The target is a WWE domain-containing protein from the moss Ceratodon purpureus, and the sequence used here may be only one domain of it. Its binding site is mostly helical, and it poses a mixed chemical problem. One stretch is greasy, lined by L114, I117, V118, L121, L125 and V128. Around it sit charges of both signs: E124, D143 and D87 are acidic, while K84, K129, K138, R139 and K154 are basic. A binder has to bury oily side chains against the first group without leaving its own charges beside matching ones in the second.

The structures below, and the direction of every change in binding, came from computation; none of it has been confirmed by experiment.

Target sequence: MCLEACEDPTSPGVWWRDDAEWKQYDASKAAAIEKGIADGASRVDLGSVSSLKYTGGARYVVDLCTMKQINLGTNYTRDVKIIKVPDTSVTAPAADNKSVQEELRACGESIRSLKDIVLKLGSELLAVKLQVAENEAKRVTADAATANQVAVLKSGCAPAISRGYVREESYTGPNWTDESEDDY

The binder is a 93-residue minibinder that meets the target with two helices. Helix 1 supplies mostly polar and charged contacts, and helix 2 covers the greasy stretch.

Starting binder sequence: SENERYNRRIDRLSRRIQRLVRRAQRTSSGRERARLIDQIERVARRRRRLFRMQAQSGMQTIRNIKQRMRNFIAYHLLNMGLDPANYPQLFQF

In silico complex, binder last:
Amino acid sequence: MCLEACEDPTSPGVWWRDDAEWKQYDASKAAAIEKGIADGASRVDLGSVSSLKYTGGARYVVDLCTMKQINLGTNYTRDVKIIKVPDTSVTAPAADNKSVQEELRACGESIRSLKDIVLKLGSELLAVKLQVAENEAKRVTADAATANQVAVLKSGCAPAISRGYVREESYTGPNWTDESEDDY
Amino acid sequence: SENERYNRRIDRLSRRIQRLVRRAQRTSSGRERARLIDQIERVARRRRRLFRMQAQSGMQTIRNIKQRMRNFIAYHLLNMGLDPANYPQLFQF
Repeated sequence: MCLEACEDPTSPGVWWRDDAEWKQYDASKAAAIEKGIADGASRVDLGSVSSLKYTGGARYVVDLCTMKQINLGTNYTRDVKIIKVPDTSVTAPAADNKSVQEELRACGESIRSLKDIVLKLGSELLAVKLQVAENEAKRVTADAATANQVAVLKSGCAPAISRGYVREESYTGPNWTDESEDDY
Repeated sequence: SENERYNRRIDRLSRRIQRLVRRAQRTSSGRERARLIDQIERVARRRRRLFRMQAQSGMQTIRNIKQRMRNFIAYHLLNMGLDPANYPQLFQF
């Protein structure tokens, strides 16, 4: 997520691209964006922001999947970038073995906590994958049923009830009558 | 949800197809039956388009969740002083 080339800002911070230059978010918006990333969120609502380019105020969100700021009124997007220097000073040389072991233990606890969040996001991913697979199965079944009905109608035959497993199962919803024809 | 909205629209078109099938089964006019078959095929094409849009929406949701996971992992590795490029296995999902 960090570092994209050309004309990039060199200071740590959260930046948005205004044409040929990068501008820094104020502290509260930058913190909200970083918290959203740290929490695995999909977007951050920046609220209404007056812009020197737009006097009417606009509602903005940052899409954390694409790292783009989106003007909700116009759908115009601008790049967002986070410049974050790896903090190696926390791992500065330990004075003794006990200090090193305590740092490793604390690091292990932090990793386990983050693993729980990743596992929850993975569960969300699996749920959507299962939904997509279920929808595809529904499509295959619906297309096949309609194709068979059309083929039978073109042949002049009534749907065969006793032909193998061909049944009225695809038509098990409420029975329609000629009186319930309104389908707005 | 967006998926539920697609389901409702798809279900409505499926019900319309069944009504048209029943009418085509009942008519004795070959001309009317042919007209109804053409209608069924047109509604089926609309339903297929909705299924395709639903699938595209679901796949985009999958890509978005994966990117959220990548961004989350990379951000926290950097906070630990670690280079994400050294941990490619953490980004395989």

In each trial, substitutions were made on the running best, which at first was this starting design.

## Mutant 1: R16→Q, I65→L, N79→S

Seemingly, the triple mutant's predicted affinity for the target was the same as that of the running best, which stayed in place. On helix 1, R16 had only grazed the target's D183, and Q16 made no steady contact. On helix 2, I65 lay against E124 and L125; L65 kept both and added V128. N79 had hydrogen-bonded to K84, whereas the shorter S79 only brushed it. A small greasy gain and a small polar loss may have offset each other, though the three changes can't be separated.

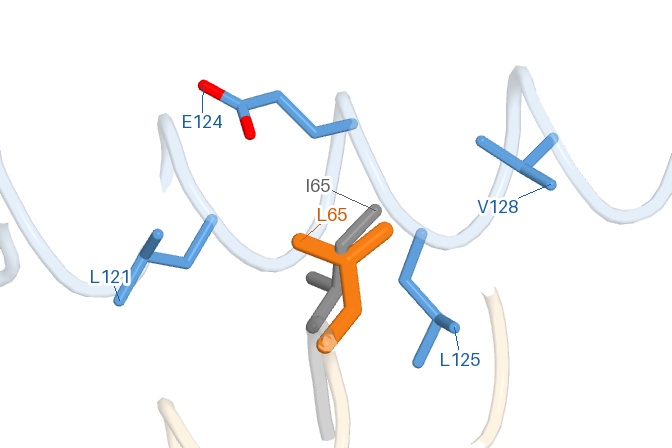
I65→L, with the old side chain in gray, the new one in orange and the target's L121, E124, L125 and V128 in blue. Here and below, any dashes link polar atoms that lie close in one sampled model; the text follows the consensus of the predictions, so the two can differ.

## Mutant 2: Q18→N, G58→V, R68→Q

Consider Q18→N, G58→V and R68→Q together. Relative to the running best, the affinity of this binder for the target was predicted to be neither raised nor lowered, so nothing was carried forward. N18, one carbon shorter than Q18, lost the hydrogen bond to Q149. V58 gained a greasy contact with V132 that G58 could not offer. R68 had paired its positive charge with E124 and hydrogen-bonded to the backbone of G40. Q68 gave up the salt bridge but reached the backbones of both G40 and A41. The new polar contacts may have made up for the lost charge pair.

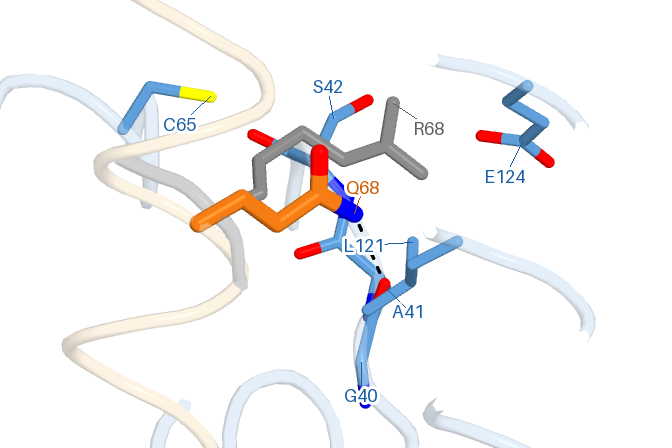
R68→Q beside the target's G40, A41, S42, C65, L121 and E124.

## Mutant 3: R26→Q, A44→F, M80→L

Once the R26→Q, A44→F, M80→L variant was considered, binding to the target was expected to stay level with the running best, which was kept. Position 26 touched nothing steadily before or after. A44 had skimmed T146, and the much larger F44 settled against both D143 and T146. M80 lost its light touches on D87 and L114 when it became leucine. Elsewhere, R47 formed a salt bridge with D143. The added contacts did not translate into a predicted gain, and they don't show why.

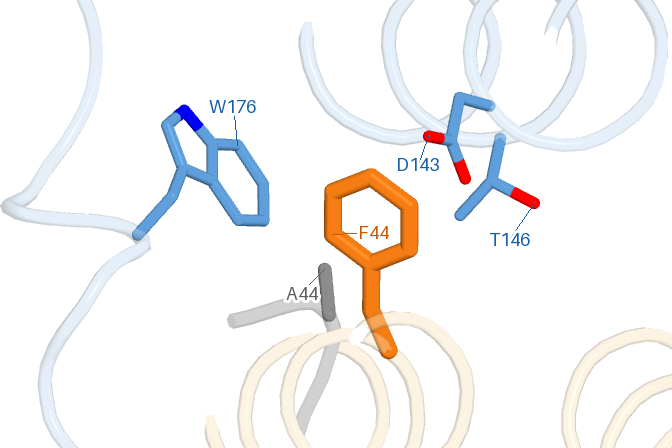
A44→F beside the target's D143, T146 and W176.

## Mutant 4: M59→E

Seemingly, the M59→E mutant's affinity for the target, as modelled, matched that of the running best, and the starting design remained the one to beat. M59, on helix 2, only grazed V132, and E59 did the same. A charge gains little from a greasy neighbor such as valine, but with so slight a contact there was probably little to lose.

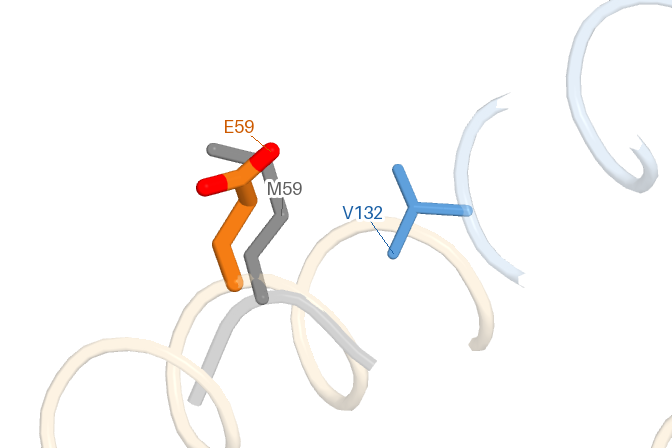
M59→E beside the target's V132.

## Mutant 5: R12→Y, F72→L, G81→L

Consider R12→Y, F72→L and G81→L. Relative to the running best, this binder's predicted affinity for the target was unchanged, and the running best stood. R12 had hydrogen-bonded to the backbone of Y184, a contact Y12 did not replace. F72 sat deep in the greasy stretch, against A38, G40, L114, I117 and V118; L72 kept all but V118. G81, in a loop, had lightly touched P86, D87 and T88, and L81 lost them. The whole binder also shifted in its modelled pose, so the effect of any one substitution is hard to read.

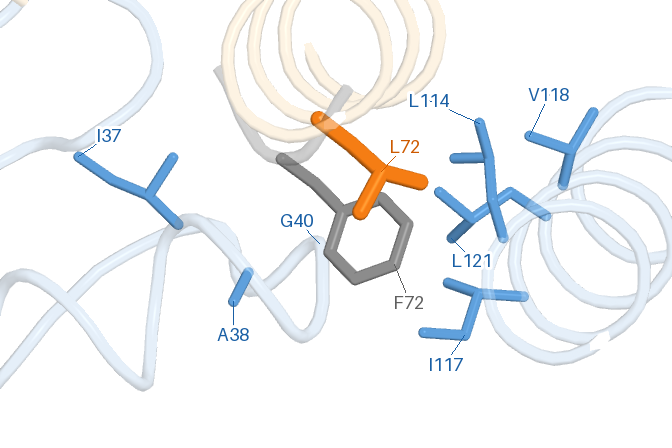
F72→L beside the target's I37, A38, G40, L114, I117, V118 and L121.

## Mutant 6: R19→Y, I37→K, F51→Y

Once the R19→Y, I37→K, F51→Y variant was considered, binding was expected to hold level with the running best, so the starting design was kept again. R19 had formed a salt bridge with D183, while Y19 merely grazed Y171. I37 had rested on L153 and K154; K37 moved to V150 and K154, placing one positive charge near another. The binder's E41 also lost its salt bridge with K154. Y51 kept all of F51's contacts, with K138, R139 and A142. On contacts alone a loss might have been expected, and they don't explain why none was predicted.

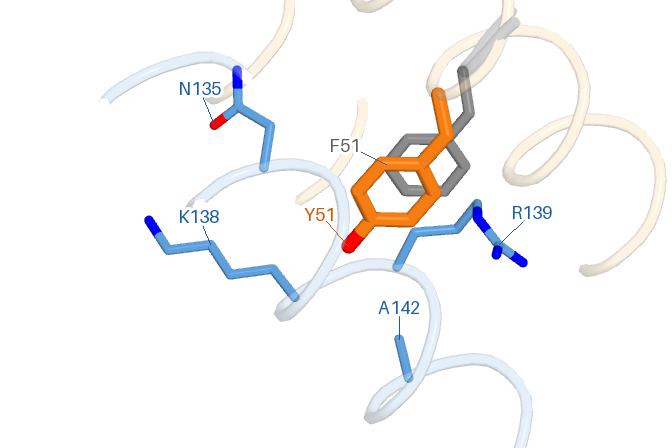
F51→Y beside the target's N135, K138, R139 and A142.

## Mutant 7: A34→E, A44→D, I65→L

Seemingly, the A34→E, A44→D, I65→L mutant's affinity for the target was higher than that of the running best, according to the prediction, and it became the new running best. The contacts give only a partial account. Position 34 touched nothing steadily, as alanine or as glutamate. D44 rested on T146, which A44 had only grazed, but it also sat near D143, a like charge that would usually count against it. L65 again added V128 to E124 and L125. That same leucine had brought no gain in the first mutant, alongside other changes, so the credit can't be assigned to any one of the three.

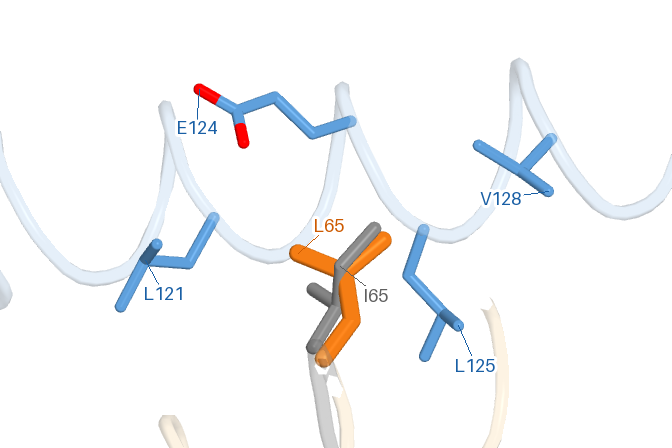
I65→L beside the target's L121, E124, L125 and V128.

## Mutant 8: I40→A, R47→M, R48→H

Consider I40→A, R47→M and R48→H, made on the new running best. Relative to it, the affinity of this binder for the target was predicted to be lowered, and the three were dropped. A40 lost the light greasy touches I40 had made on T146, V150 and L153. R47 had hydrogen-bonded to T146 and to the backbone of A142, but M47 only skimmed A142. R48 had held D143 in a salt bridge, and H48 barely reached it. The likeliest reason is the loss of positively charged, hydrogen-bonding side chains beside an acidic residue, though the pose also shifted and the three changes came together.

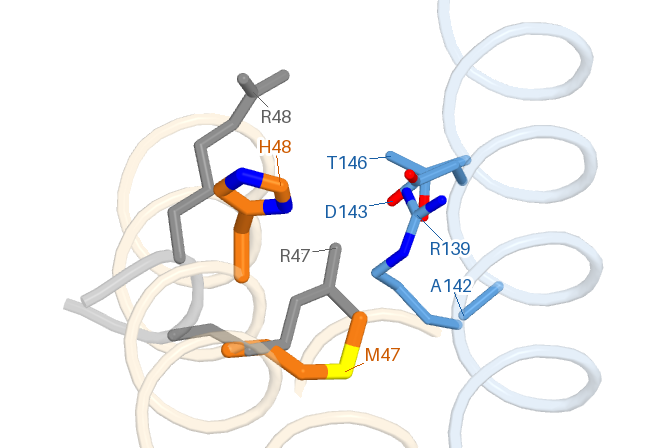
R47→M and R48→H beside the target's R139, A142, D143 and T146.

## Mutant 9: F72→V

Once the F72→V variant was considered, binding of the binder to the target was expected to increase relative to the running best, and V72 was carried forward. Here a single substitution accounts for the result. F72 had filled the space between A38, D39, G40, L114, I117 and V118. V72 let go of D39 and V118 but kept the rest. Around it, H76 gained a hydrogen bond to S110, and the backbone of L78 paired with that of D87, while R68 lost its salt bridge with E124. Perhaps a smaller greasy side chain let its neighbors settle better. L72, also smaller than phenylalanine, had shown no such gain, but it was tried with two other changes and on an earlier design.

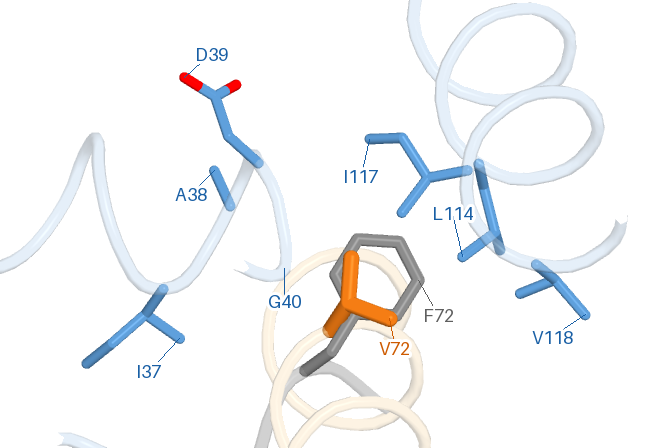
F72→V beside the target's I37, A38, D39, G40, L114, I117 and V118.

## Mutant 10: G30→S

Seemingly, the G30→S mutant's predicted affinity for the target was the same as the running best's, and V72's design stayed in front. Neither G30 nor S30 had a steady contact with the target, so a small polar side chain there had little at the interface to alter.

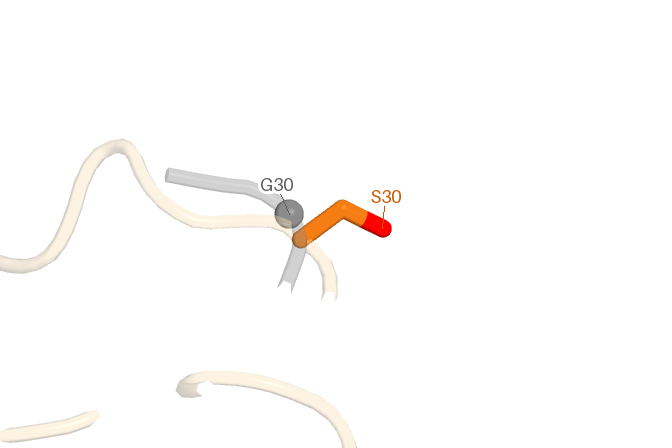
G30→S, with no target residue close enough to be drawn.

## Mutant 11: R19→L, I37→V, L78→Q

Consider R19→L, I37→V and L78→Q. Relative to the running best, this binder's affinity for the target was predicted to be lowered, and the running best was retained. Position 19 had no steady contact in either form, and V37 kept I37's contacts with L153 and K154. The visible change was at L78, near the end of helix 2. It had lain against K84 and P86 and shared a backbone hydrogen bond with D87, whereas Q78 only brushed K84. Swapping a greasy side chain for a polar one next to proline is a plausible cause, but the trio was not taken apart.

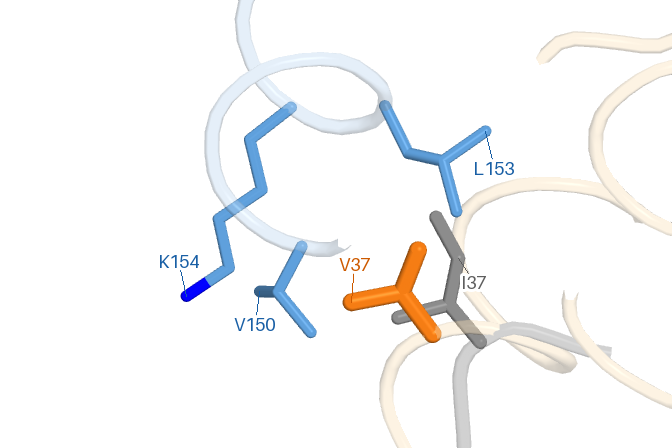
I37→V beside the target's V150, L153 and K154.

## Mutant 12: I73→E

Once the I73→E variant was considered, binding was expected to stay level with the running best, which was left unchanged. I73 had rested on the greasy L114 and V118, and E73 only skimmed them. V72 also lost A38 and G40, and H76 lost its hydrogen bond to the backbone of A38. A charge facing leucine and valine would normally be costly, and the contacts do not show what compensated.

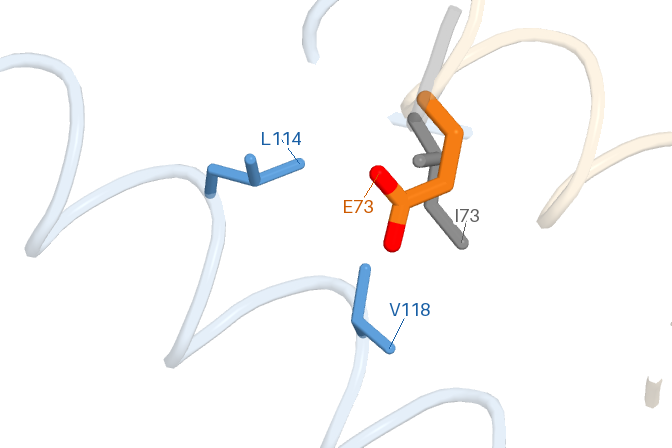
I73→E beside the target's L114 and V118.

## Mutant 13: I10→T

Seemingly, the I10→T mutant's affinity for the target equalled that of the running best, as far as the prediction could tell, so I10 was kept. On helix 1, both I10 and T10 made only a glancing contact with K138. F51 lost its own contact with K138, without a predicted penalty. With so little touching at position 10, its polarity probably mattered little.

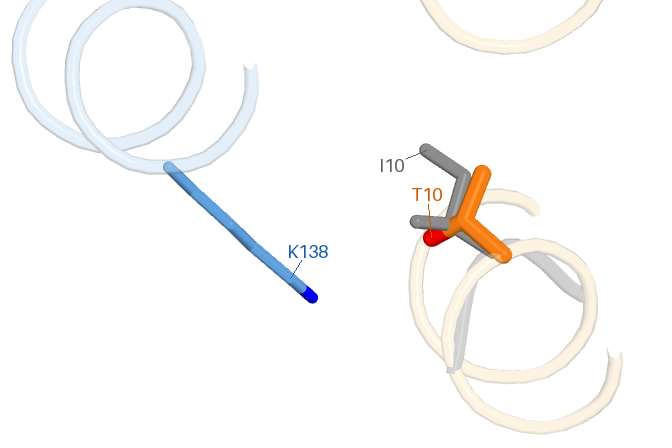
I10→T beside the target's K138.

## Mutant 14: Q25→M, F51→Y, N64→I

Consider Q25→M, F51→Y and N64→I. Relative to the running best, the affinity of this binder for the target was predicted to be lowered, and none of the three was carried forward. M25 found W176 where Q25 had only grazed L153. Y51 and I64 kept the contacts of the residues they replaced. The losses came elsewhere: D11 lost its salt bridge with K138, R47 its contact with A142, and R68 its contact with A41. The missing charge pair may have contributed, but no single substitution can be blamed.

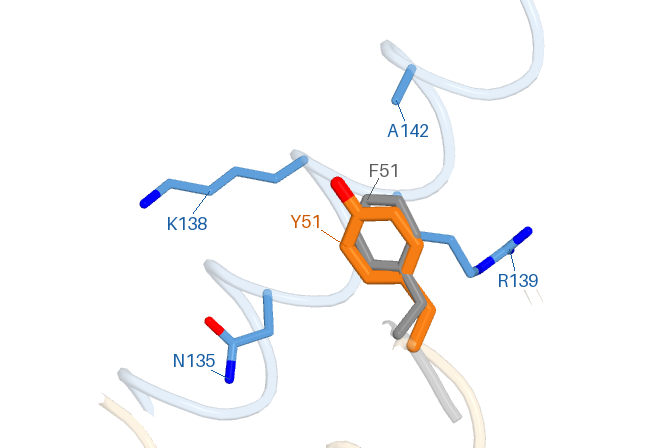
F51→Y beside the target's N135, K138, R139 and A142.

## Mutant 15: L65→M, M69→Q, L78→I

Once the L65→M, M69→Q, L78→I variant was considered, binding to the target was expected to decrease relative to the running best, which again stayed in place. M65 kept E124 and L125 and added V128. Q69 held on to L121 but lost G122. I78 kept K84 but lost both P86 and the backbone hydrogen bond with D87. Putting a polar side chain beside L121 and losing the greasy contact with P86 are both plausible reasons, and the contacts can't rank them.

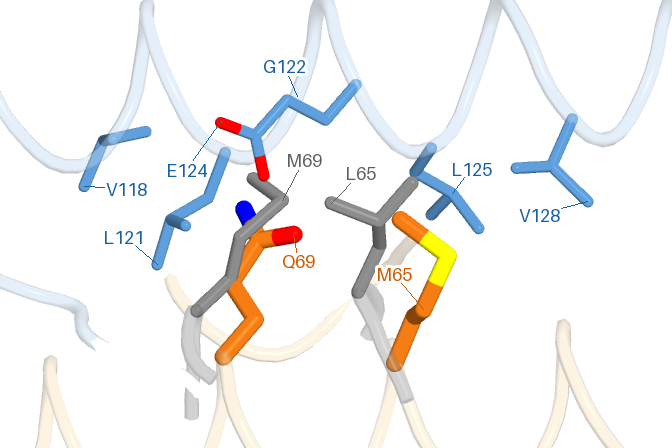
L65→M and M69→Q beside the target's V118, L121, G122, E124, L125 and V128.

## Mutant 16: N86→D

Seemingly, the N86→D mutant's affinity for the target, as computed, was the same as that of the running best, so N86 was kept. It sits in a loop after helix 2, and neither side chain reached the target steadily. A new negative charge there had no close partner to attract or repel.

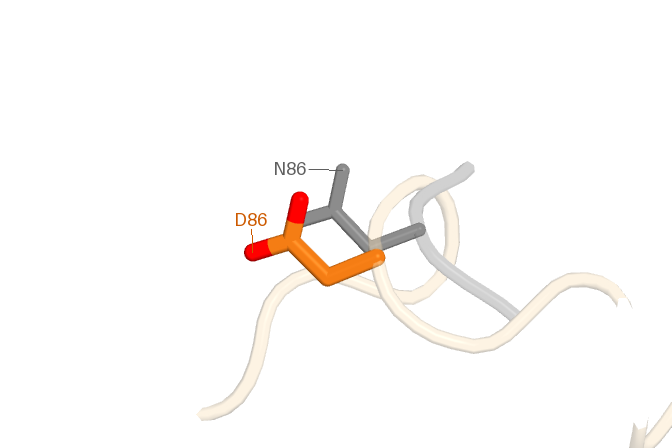
N86→D, with no target residue close enough to be drawn.

## The best design

The overall best was the ninth mutant, which joins F72→V to the earlier A34→E, A44→D and I65→L. It was predicted to bind better than the starting design.

Final binder sequence: SENERYNRRIDRLSRRIQRLVRRAQRTSSGRERERLIDQIERVDRRRRRLFRMQAQSGMQTIRNLKQRMRNVIAYHLLNMGLDPANYPQLFQF

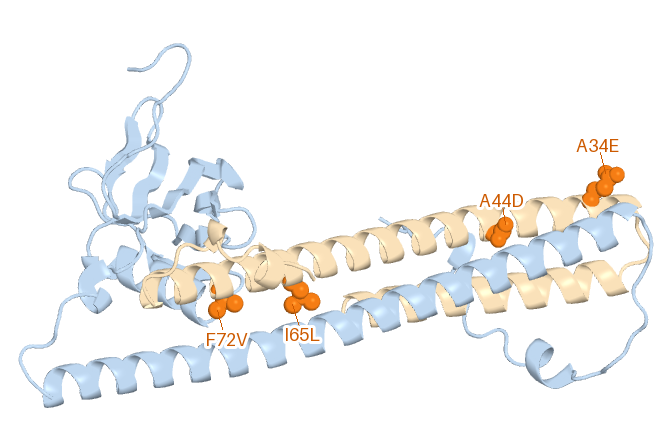
The whole final complex, with the target in pale blue, the binder in pale orange and the side chains that differ from the start as orange spheres.

## What this target wants from a binder

The predictions favor a greasy face on helix 2. Position 72 gives the clearest lesson: valine, tested alone, was preferred to phenylalanine against A38, L114 and I117, so filling that space with the largest side chain is not favored. Position 65 suits isoleucine or leucine against L125; methionine appeared only in a weaker combination. Leucine at 78 looks worth keeping beside P86, since both variants that replaced it were predicted to bind less well, though each carried other changes.

Around that face, charge should be matched. Arginines at 47 and 48 suit A142, T146 and the acidic D143, and losing both, along with I40, went with weaker predicted binding. D11 and E41 pair with K138 and K154. Position 68 needs a side chain that can hydrogen-bond to the backbone of G40; arginine and glutamine both managed it.

Some positions seem forgiving. Single changes at 10, 30, 59 and 86, where contact was slight or absent, left the prediction level, and so, more surprisingly, did a glutamate at 73. What the predictions advise against is removing the arginines that face D143, or giving up the greasy contact with P86.